# An antibody Fv against yeast GBP2

The target was the single-strand telomeric DNA-binding protein GBP2 of Saccharomyces cerevisiae.

Target sequence: GSHIDETAAKFTEGVNPGGDRNCFIYCSNLPFSTARSDLFDLFGPIGKINNAELKPQENGQPTGVAVVEYENLVDADFCIQKLNNYNYGGCSLQISYARRD

Starting binder: VH: DVQLQESGPSLVKPSQTLSLTCSVTGDSISSRAWSWIRKFPGNRLEYMGYVLSNDTHEYNPSLKSRISITRDTSKNQYYLDLNSVTTEDTATYYCANLFRPYWGQGTLVTVSA VL: DIVLTQSPATLSVTPGNSVSLSCRASQSVGDNLHWYQQKSHESPRLLIKYADDLMSGIPSRFSGSGSGTDFTLSINSVETEDFGMYFCQQRDFFLFTFGGGTKLEIK

Here is the predicted structure of the unmutated complex.
Amino acid sequence: GSHIDETAAKFTEGVNPGGDRNCFIYCSNLPFSTARSDLFDLFGPIGKINNAELKPQENGQPTGVAVVEYENLVDADFCIQKLNNYNYGGCSLQISYARRD
Amino acid sequence: DVQLQESGPSLVKPSQTLSLTCSVTGDSISSRAWSWIRKFPGNRLEYMGYVLSNDTHEYNPSLKSRISITRDTSKNQYYLDLNSVTTEDTATYYCANLFRPYWGQGTLVTVSA
Amino acid sequence: DIVLTQSPATLSVTPGNSVSLSCRASQSVGDNLHWYQQKSHESPRLLIKYADDLMSGIPSRFSGSGSGTDFTLSINSVETEDFGMYFCQQRDFFLFTFGGGTKLEIK
């Protein structure tokens, strides 16, 4: 519902790709059918996740974007190493450190 | 309350395909990652692989040419096929979600002539 | 290829005493090391995630410690229901591996 959308909006608001090394991961090109729980199954094997949210719909269409916060910096490094360009549900994921402007 | 139950043959001959079904109740398999694990005689556990909600799968490299994990969301079931079995594939097979976690009770499969 | 080596293979203990079980990784796994218990005729049960994070519903006499390559599961004042197999597990993205296990048995 709208409550869930507001929480995701706060976590993903102002977050962009191509940041310097940090614990936040920006992921784009997710299949539009991706649910929040899928993020934990995809990113959880990398390391301990503090939070993960899908960026809410824009213009009635899923963004295909998620932001993931790992507890440990080295896990964010590993995430990019293993999952950038990973074929997930027919989509090639684009993963980098997130930046907050 | 989530329950996982393995079903299939308890005896398979060498060179045949071992086929098992995991039936899931209390949760939808379309929203979770589901895996197969086996326990050999002598208590060694081996992770076999998983399938994700969008049918993306990852298999243990030691099994890569022999294993297939598939699912049928309309039946809320997922499956293991292990080809060309030998007596070394004798084990108790578990279906599981390792992240929640949930485990089935396990089913012993013996590979014997 | 990460190998997890558990020692000892068998540990005999009188209830009431405390024990420590070792898991050593062939290369660093950070804190991405998890502990399972499996009693006879039961499915494995996750006790501790991420080296030291005790799962809900698991008695406080269980604890985990370590990072990198050397990990320990401790049981303070072993109870009769604690006997069984203990496995460590690590996750290398999609390739999960288990240690060979430690059998905890009554002395």
């Amino acid at each position: 519902g709208s409550h869930i959308d507001e929480t995701a909006a706060k976590f993903t608001e102002g977050v962009n790709p191509g940041g310097d090394r940090n614990c936040f991961i920006y992921c784009s090109n997710l299949p539009f059918s991706t649910a929040r729980s899928d993020l934990f199954d995809l990113f959880g094997p990398i390391g301990k996740i503090n939070n993960a949210e899908l960026k809410p719909q824009e213009n009635g269409q899923p963004t295909g974007v998620a932001v993931v916060e790992y507890e440990n910096l080295v896990d964010a490094d590993f995430c990019i190493q293993k999952l950038n360009n990973y074929n997930y549900g027919g989509c090639s994921l684009q993963i980098s450190y997130a930046r907050r402007d | 309350d989530v329950q996982l139950q393995e079903s299939g043959p308890s005896l398979v001959k060498p060179s045949q395909t071992l086929s098992l079904t995991c039936s899931v109740t209390g949760d939808s398999i379309s929203s979770r990652a589901w895996s197969w694990i086996r326990k050999f005689p002598g208590n060694r556990l081996e992770y076999m692989g998983y399938v994700l909600s969008n049918d993306t799968h990852e298999y243990n490299p030691s099994l890569k040419s022999r294993i297939s994990i598939t699912r049928d969301t309309s039946k809320n079931q997922y499956y293991l096929d292990l080809n060309s079995v030998t007596t070394e594939d004798t084990a108790t097979y578990y279906c599981a979600n390792l992240f929640r976690p949930y485990w089935g009770q396990g089913t012993l499969v013996t590979v014997s002539a | 290829d990460i190998v997890l080596t558990q020692s000892p293979a068998t540990l005999s203990v009188t209830p009431g005493n405390s024990v420590s079980l070792s898991c050593r990784a062939s290369q660093s796994v950070g804190d991405n090391l998890h502990w399972y218990q499996q009693k006879s005729h039961e499915s494995p049960r996750l006790l501790i995630k991420y080296a030291d994070d005790l799962m809900s519903g698991i008695p406080s006499r269980f604890s985990g410690s370590g990072s990198g390559t050397d990990f320990t599961l401790s049981i303070n004042s072993v109870e009769t229901e604690d006997f069984g197999m203990y496995f460590c597990q690590q996750r290398d993205f999609f390739l999960f591996t288990f240690g060979g296990g430690t059998k905890l048995e009554i002395k």

All structures were computer models, and their effects on binding were predicted rather than measured.

## The light chain beside Gly47 and Lys48 of GBP2

The first candidate altered the binder's light chain (LC; HC is its heavy chain, each numbered sequentially), with lysine in place of LC Tyr50, serine in place of LC Arg91 and glutamine in place of LC Asp92. The tyrosine had rested on target Gly47 and Lys48, while the arginine grazed target Pro45 and the aspartate grazed target Phe78 and Lys82. If these replacements were made, the prediction ran, the Fv would bind far worse. No reliable pose emerged, but losing the tyrosine's packing and putting a positive charge beside target Lys48 were plausible costs.

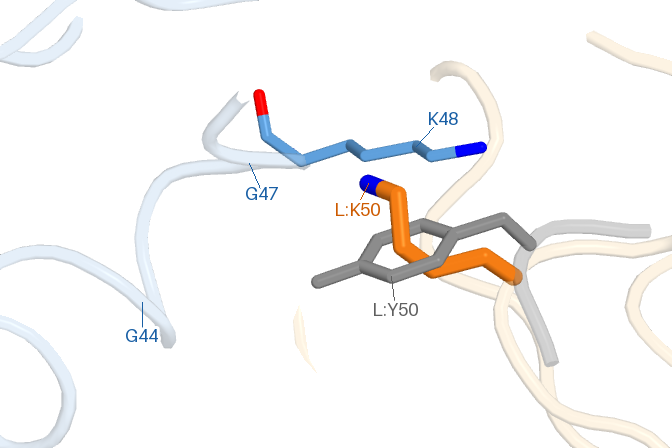
Lysine (orange) in place of LC Tyr50 (gray), laid onto the parent's pose beside target Gly44, Gly47 and Lys48 (blue). The close-ups each come from a single predicted structure, whose polar contacts are dashed; a bond that most other predictions lack is treated as absent in the text.

Next came serine in place of LC Tyr50 and tyrosine in place of LC Phe93, whose ring had lain against target Ile46, Lys82, Leu83 and Tyr86. Introducing the pair was predicted to lower binding sharply, and the complex could not be modeled with confidence. Serine may have covered too little of target Gly47 and Lys48, or the new tyrosine's hydroxyl may have suited its largely nonpolar surroundings poorly.

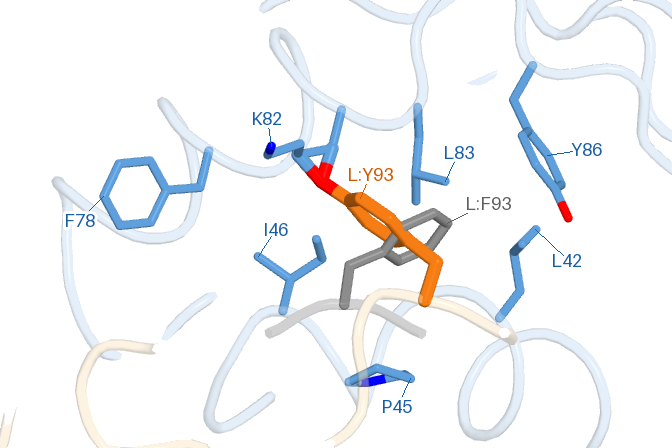
Tyrosine in place of LC Phe93, among target Ile46, Phe78, Lys82, Leu83 and Tyr86.

## Around Tyr86, Pro45 and Asp41 of GBP2

The third candidate had tyrosine in place of HC Glu58, which had leaned on and hydrogen-bonded to target Tyr86, and leucine in place of LC Arg91, at the fringe of target Pro45. Incorporating both greatly reduced the computed affinity. The pose was uncertain, but a carboxylate is a good partner for a tyrosine hydroxyl, and its removal may have mattered.

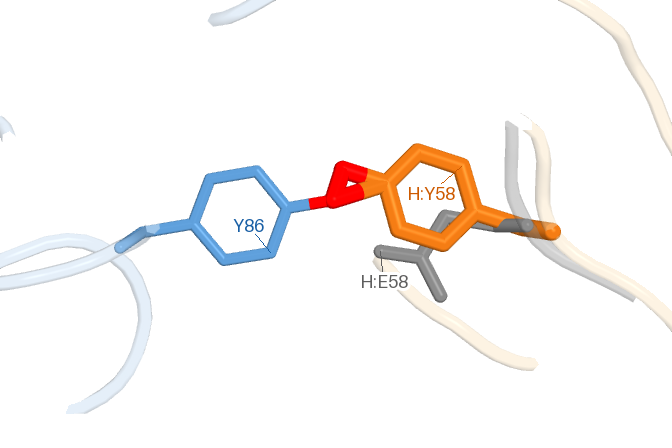
Tyrosine in place of HC Glu58, beside target Tyr86.

Another combined serine in place of HC Asn54, leucine in place of HC Phe99 and arginine in place of LC Phe96. The asparagine had touched target Tyr88 and Gly89, and both rings had pressed on target Pro45. The change hurt predicted binding. The Fv sat differently, with LC Arg96 salt-bridged to target Asp41, HC Leu99 against target Ser37 and HC Ser54 without a stable partner. The new ion pair apparently did not make up for the packing lost around the proline.

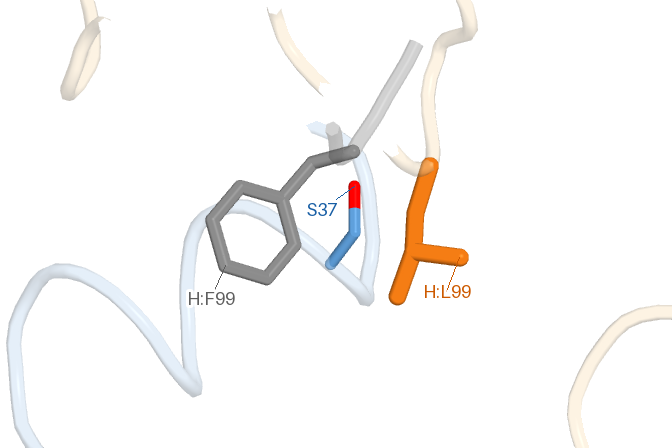
Leucine in place of HC Phe99 near target Ser37, with the parent laid onto the new pose.

The binder was then altered with lysine in place of HC Ala33, tyrosine in place of HC Phe99 and asparagine in place of LC Asp31. The alanine had nestled against target Asp41, bonding to it through the backbone. The phenylalanine had met target Pro45, and the aspartate had lain near the like charges of target Glu71 and Asp75. The predicted grip was thereby much loosened, with no dependable pose. Despite its complementary charge, lysine may have been too long for the alanine's place.

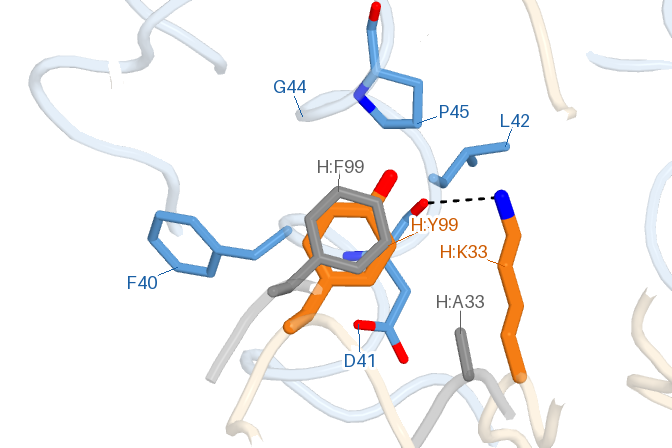
Tyrosine in place of HC Phe99 and lysine in place of HC Ala33, near target Asp41 and Pro45.

## The first and second heavy-chain loops and their neighbors

The next candidate carried aspartate in place of HC Ser53, arginine in place of LC Asn32 and isoleucine in place of LC Tyr50. The serine had hydrogen-bonded to target Asp38, the asparagine had skimmed target Pro45 through Gly47, and the tyrosine had covered target Gly47 and Lys48. Modeling suggested far looser binding than for the parent sequence, and gave no trustworthy placement. Repulsion between the new aspartate and target Asp38 was one possible cause.

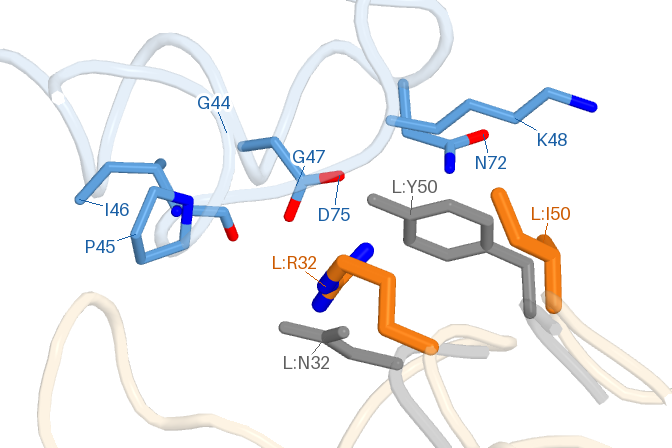
Arginine in place of LC Asn32 and isoleucine in place of LC Tyr50, laid onto the parent's pose near target Pro45, Gly47, Lys48 and Asp75.

Tyrosine in place of HC Ser53, the partner of target Asp38, was tried with threonine in place of LC Asp31, near target Glu71 and Asp75, and tryptophan in place of LC Asn32, beside target Ile46. If all three were made, the Fv was expected to bind far worse. Its position was unresolved, though two large rings replacing small polar groups could have crowded the interface.

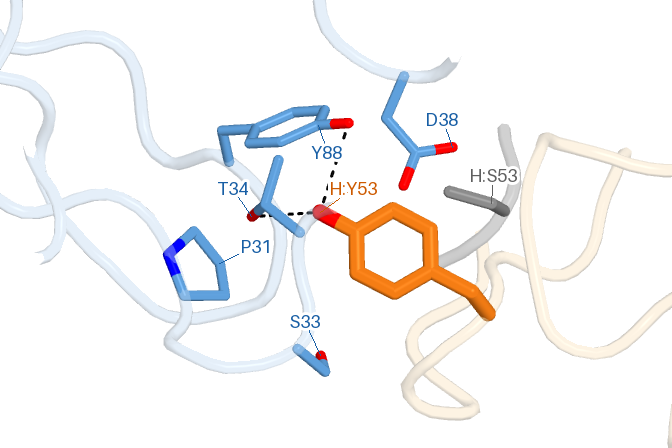
Tyrosine in place of HC Ser53, near target Pro31, Asp38 and Tyr88.

Tryptophan in place of both HC Thr56 and HC Glu58 came with methionine in place of HC Phe99, which had contacted target Pro45. The threonine had lain against target Tyr86 and Tyr88 and bonded to the backbone of target Gly89, while the glutamate bonded to target Tyr86. Introducing these replacements lowered predicted binding steeply. With no credible pose, the cause stayed open, but the bulky indoles may have disrupted those hydrogen bonds.

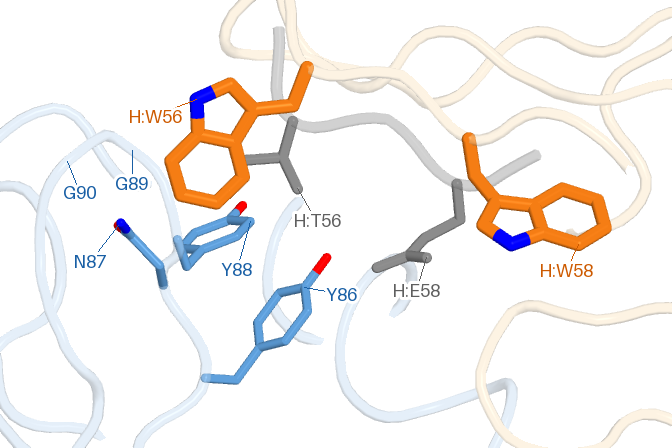
Tryptophans in place of HC Thr56 and HC Glu58, along target Tyr86 through Gly90.

The following candidate put tryptophan in place of HC Ser31, threonine in place of HC Arg32 and arginine in place of HC Ala33. The serine and alanine backbones had bonded to target Ser37 and Asp41 respectively, and the original arginine had brushed both. Incorporating the set was predicted to reduce affinity severely, and no pose was convincing. Backbone hydrogen bonds require a close approach, which the added bulk perhaps prevented.

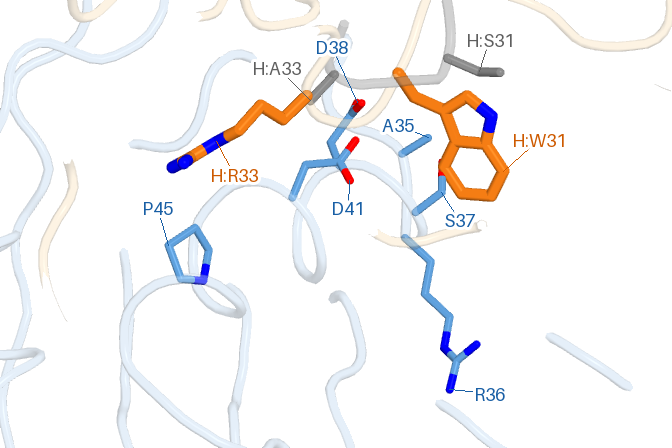
Tryptophan in place of HC Ser31 and arginine in place of HC Ala33, laid onto the parent's pose by target Ser37, Asp38 and Asp41.

Lysine in place of HC Arg32 was then paired with serine in place of LC Arg91. The first arginine had only glanced off target Ser37 and Asp41, the second off target Pro45. The change helped predicted binding greatly, and this candidate became the parent sequence. The new residues made only faint contact themselves, but HC Arg100 gained a salt bridge to target Asp41 and LC Asp92 settled against target Phe78. Trimming the arginines may have let their neighbors seat better, although neither replacement could be credited alone.

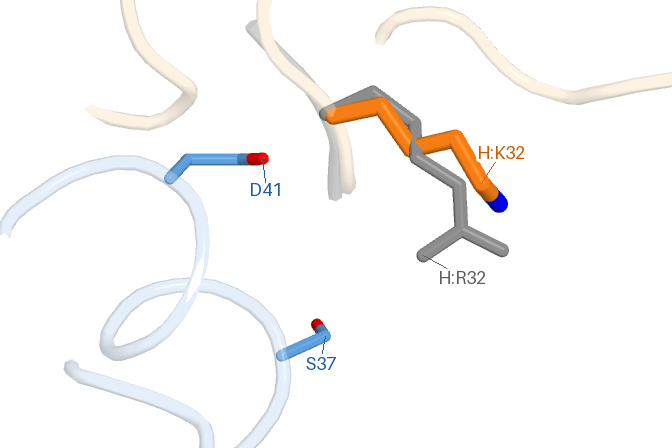
Lysine in place of HC Arg32, near target Ser37 and Asp41.

## The third loops and the GBP2 helices

On this parent came serine in place of HC Asn54, asparagine in place of HC Phe99 and isoleucine in place of LC Phe96. The old asparagine had met target Tyr88 and Gly89, and both rings had flanked target Pro45, the HC ring also reaching target Gly44. So altered, the binder had a far looser predicted grip and no well-defined pose. Proline offers mainly a hydrocarbon surface, for which polar asparagine was probably a poor partner.

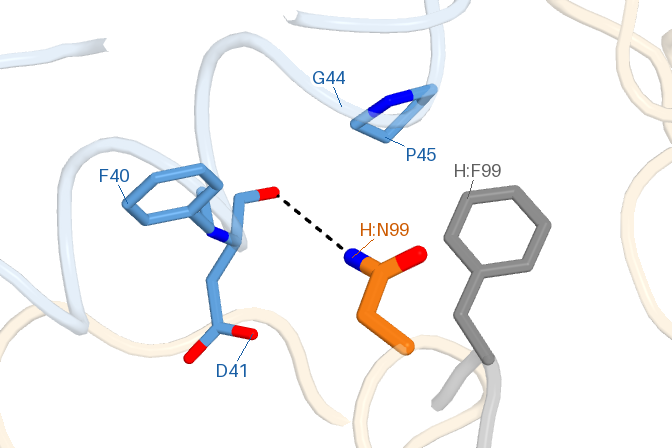
Asparagine in place of HC Phe99, near target Asp41, Gly44 and Pro45.

Serine in place of HC Phe99, over target Gly44 and Pro45, was combined with valine in place of LC Asp92, against target Phe78. The modeled complex suggested much looser binding than the parent's. Valine kept the contact with target Phe78, but serine found no lasting partner. The pose shifted, and target Asp41 lost its bonds to both HC Ala33 and HC Arg100. A sizable nonpolar side chain at HC 99 thus seemed to brace the nearby polar contacts.

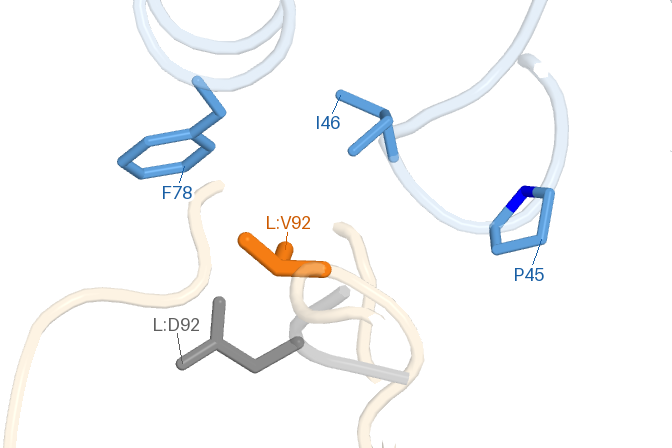
Valine in place of LC Asp92, near target Pro45, Ile46 and Phe78.

The next pair was tyrosine in place of HC Ser31, which had lightly touched target Ser37, Asp38 and Asp41, and glutamate in place of HC Arg100, the salt-bridge partner of target Asp41. If both were made, the Fv was predicted to bind far worse. No firm pose was found, but the charge reversal likely turned an attraction into a repulsion.

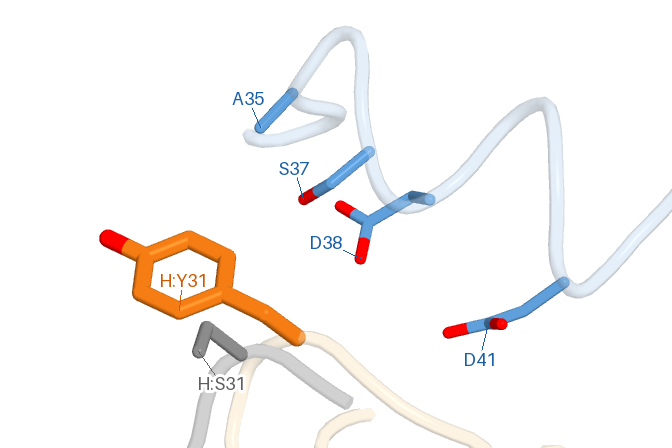
Tyrosine in place of HC Ser31, laid onto the parent's pose by target Ser37, Asp38 and Asp41.

## The aromatic residues of GBP2 and the rim of the site

Another candidate had leucine in place of HC Glu58, tyrosine in place of LC Asp53 and valine in place of LC Asp92. These acids had supplied, respectively, a hydrogen bond to target Tyr86, a salt bridge to target Lys48 and packing against target Phe78. Introducing the three lowered computed binding by a wide margin. None of the new residues held a contact, and HC Asn54 lost touch with target Gly89. LC Asp31 no longer lay near target Glu71, but that relief apparently counted for less than the lost pairings.

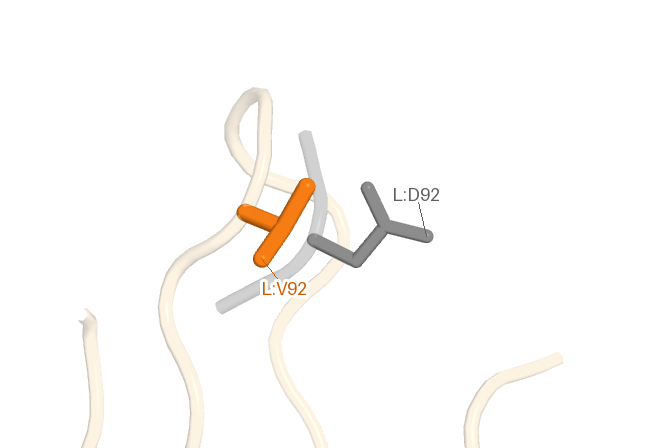
Valine in place of LC Asp92, with the parent laid onto the new pose and no target residue near enough to draw.

Phenylalanine in place of HC Leu52 came with glycine in place of HC Asp55 and threonine in place of LC Asp92. The leucine had touched target Tyr88, the HC aspartate nothing consistently, and the LC aspartate target Phe78. Incorporating them boosted predicted affinity, and all three were carried forward. HC Phe52 reached target Asp41 and Leu42 as well as Tyr88, LC Thr92 stayed on target Phe78, and HC Gly55 remained unengaged. LC Ser91 now packed against target Pro45 and bonded to its backbone, while LC Asp31 was clear of target Glu71. The larger ring plausibly filled spare room, though shedding two negative charges could also have helped.

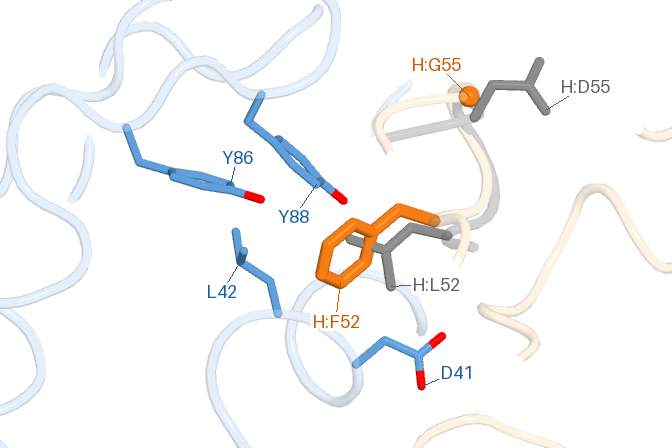
Phenylalanine in place of HC Leu52 and glycine in place of HC Asp55, with target Asp41, Leu42, Tyr86 and Tyr88.

Serine in place of HC Thr56 was tried with isoleucine in place of LC Val29. The threonine had engaged target Tyr86, Tyr88 and Gly89, while the valine just reached target Phe78. The change was about neutral for predicted binding, and the parent sequence was kept. Serine preserved the bond to the backbone of target Gly89 without the tyrosine packing, and isoleucine remained peripheral. The hydroxyl therefore seemed more important than threonine's methyl group.

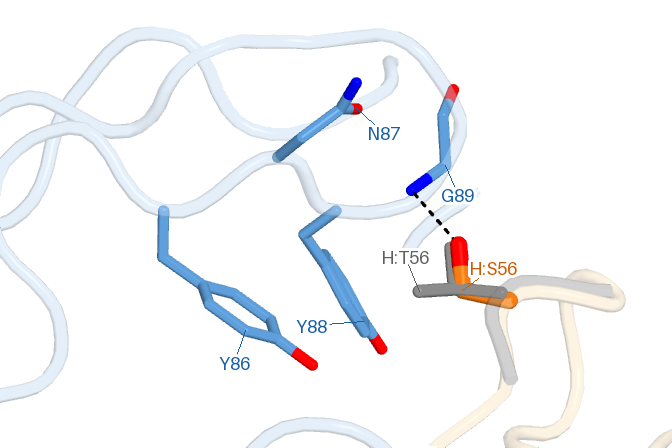
Serine in place of HC Thr56, beside target Tyr86 through Gly89.

The binder was also altered with arginine in place of HC Lys32, methionine in place of HC Phe99 and lysine in place of LC Asp31. The old lysine had grazed target Asp41, the ring had covered target Gly44 and Pro45, and the aspartate had hydrogen-bonded to target Asn72. The predicted grip was thereby tightened, and the replacements were kept. HC Met99 held on to target Pro45, the restored HC Arg32 brushed target Ser37 and Asp41, and LC Lys31 scarcely met target Asn72. These contacts did not explain the gain, though lysine may have suited the nearby target Glu71 and Asp75.

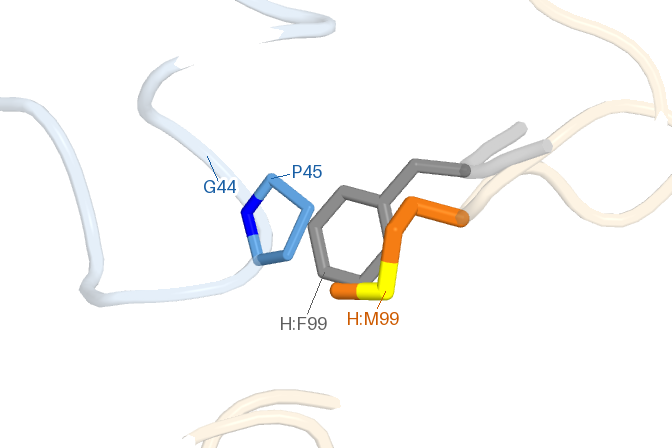
Methionine in place of HC Phe99, beside target Gly44 and Pro45.

## The whole interface

That last candidate was the best overall, with a confidently modeled interface and far better predicted binding than the starting Fv. It differed from the start by HC Phe52, Gly55 and Met99, and LC Lys31, Ser91 and Thr92.

Final binder: VH: DVQLQESGPSLVKPSQTLSLTCSVTGDSISSRAWSWIRKFPGNRLEYMGYVFSNGTHEYNPSLKSRISITRDTSKNQYYLDLNSVTTEDTATYYCANLMRPYWGQGTLVTVSA VL: DIVLTQSPATLSVTPGNSVSLSCRASQSVGKNLHWYQQKSHESPRLLIKYADDLMSGIPSRFSGSGSGTDFTLSINSVETEDFGMYFCQQSTFFLFTFGGGTKLEIK

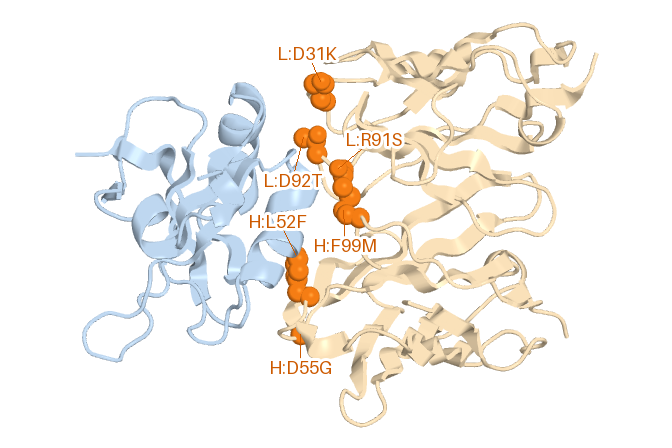
The final complex, with the target pale blue, the binder pale orange and side chains that differ from the start as orange spheres.

The predictions favored substantial nonpolar side chains around target Pro45, with methionine or phenylalanine at HC 99 and phenylalanine at LC 96. Aromatic rings covered the other patches: HC Phe52 on target Leu42, Tyr86 and Tyr88, LC Tyr50 on target Gly47 and Lys48, and LC Phe93 on target Phe78 and Lys82.

Around these, the models favored compact residues for close contacts: HC Ala33 at target Asp41, HC Ser53 at target Asp38, threonine or serine at HC 56 for target Gly89, LC Asn32 at target Ile46 and Asp75, LC Ser91 at target Pro45 and LC Thr92 at target Phe78. They also favored keeping HC Arg100 near target Asp41, HC Glu58 for target Tyr86 and LC Asp53 for target Lys48.

They disfavored bulk at HC 33, HC 53 and LC 32, small polar residues at HC 99, loss of the LC Tyr50 ring, and acids facing target Asp38 or Asp41. Because every candidate combined replacements, each of these preferences remained an inference.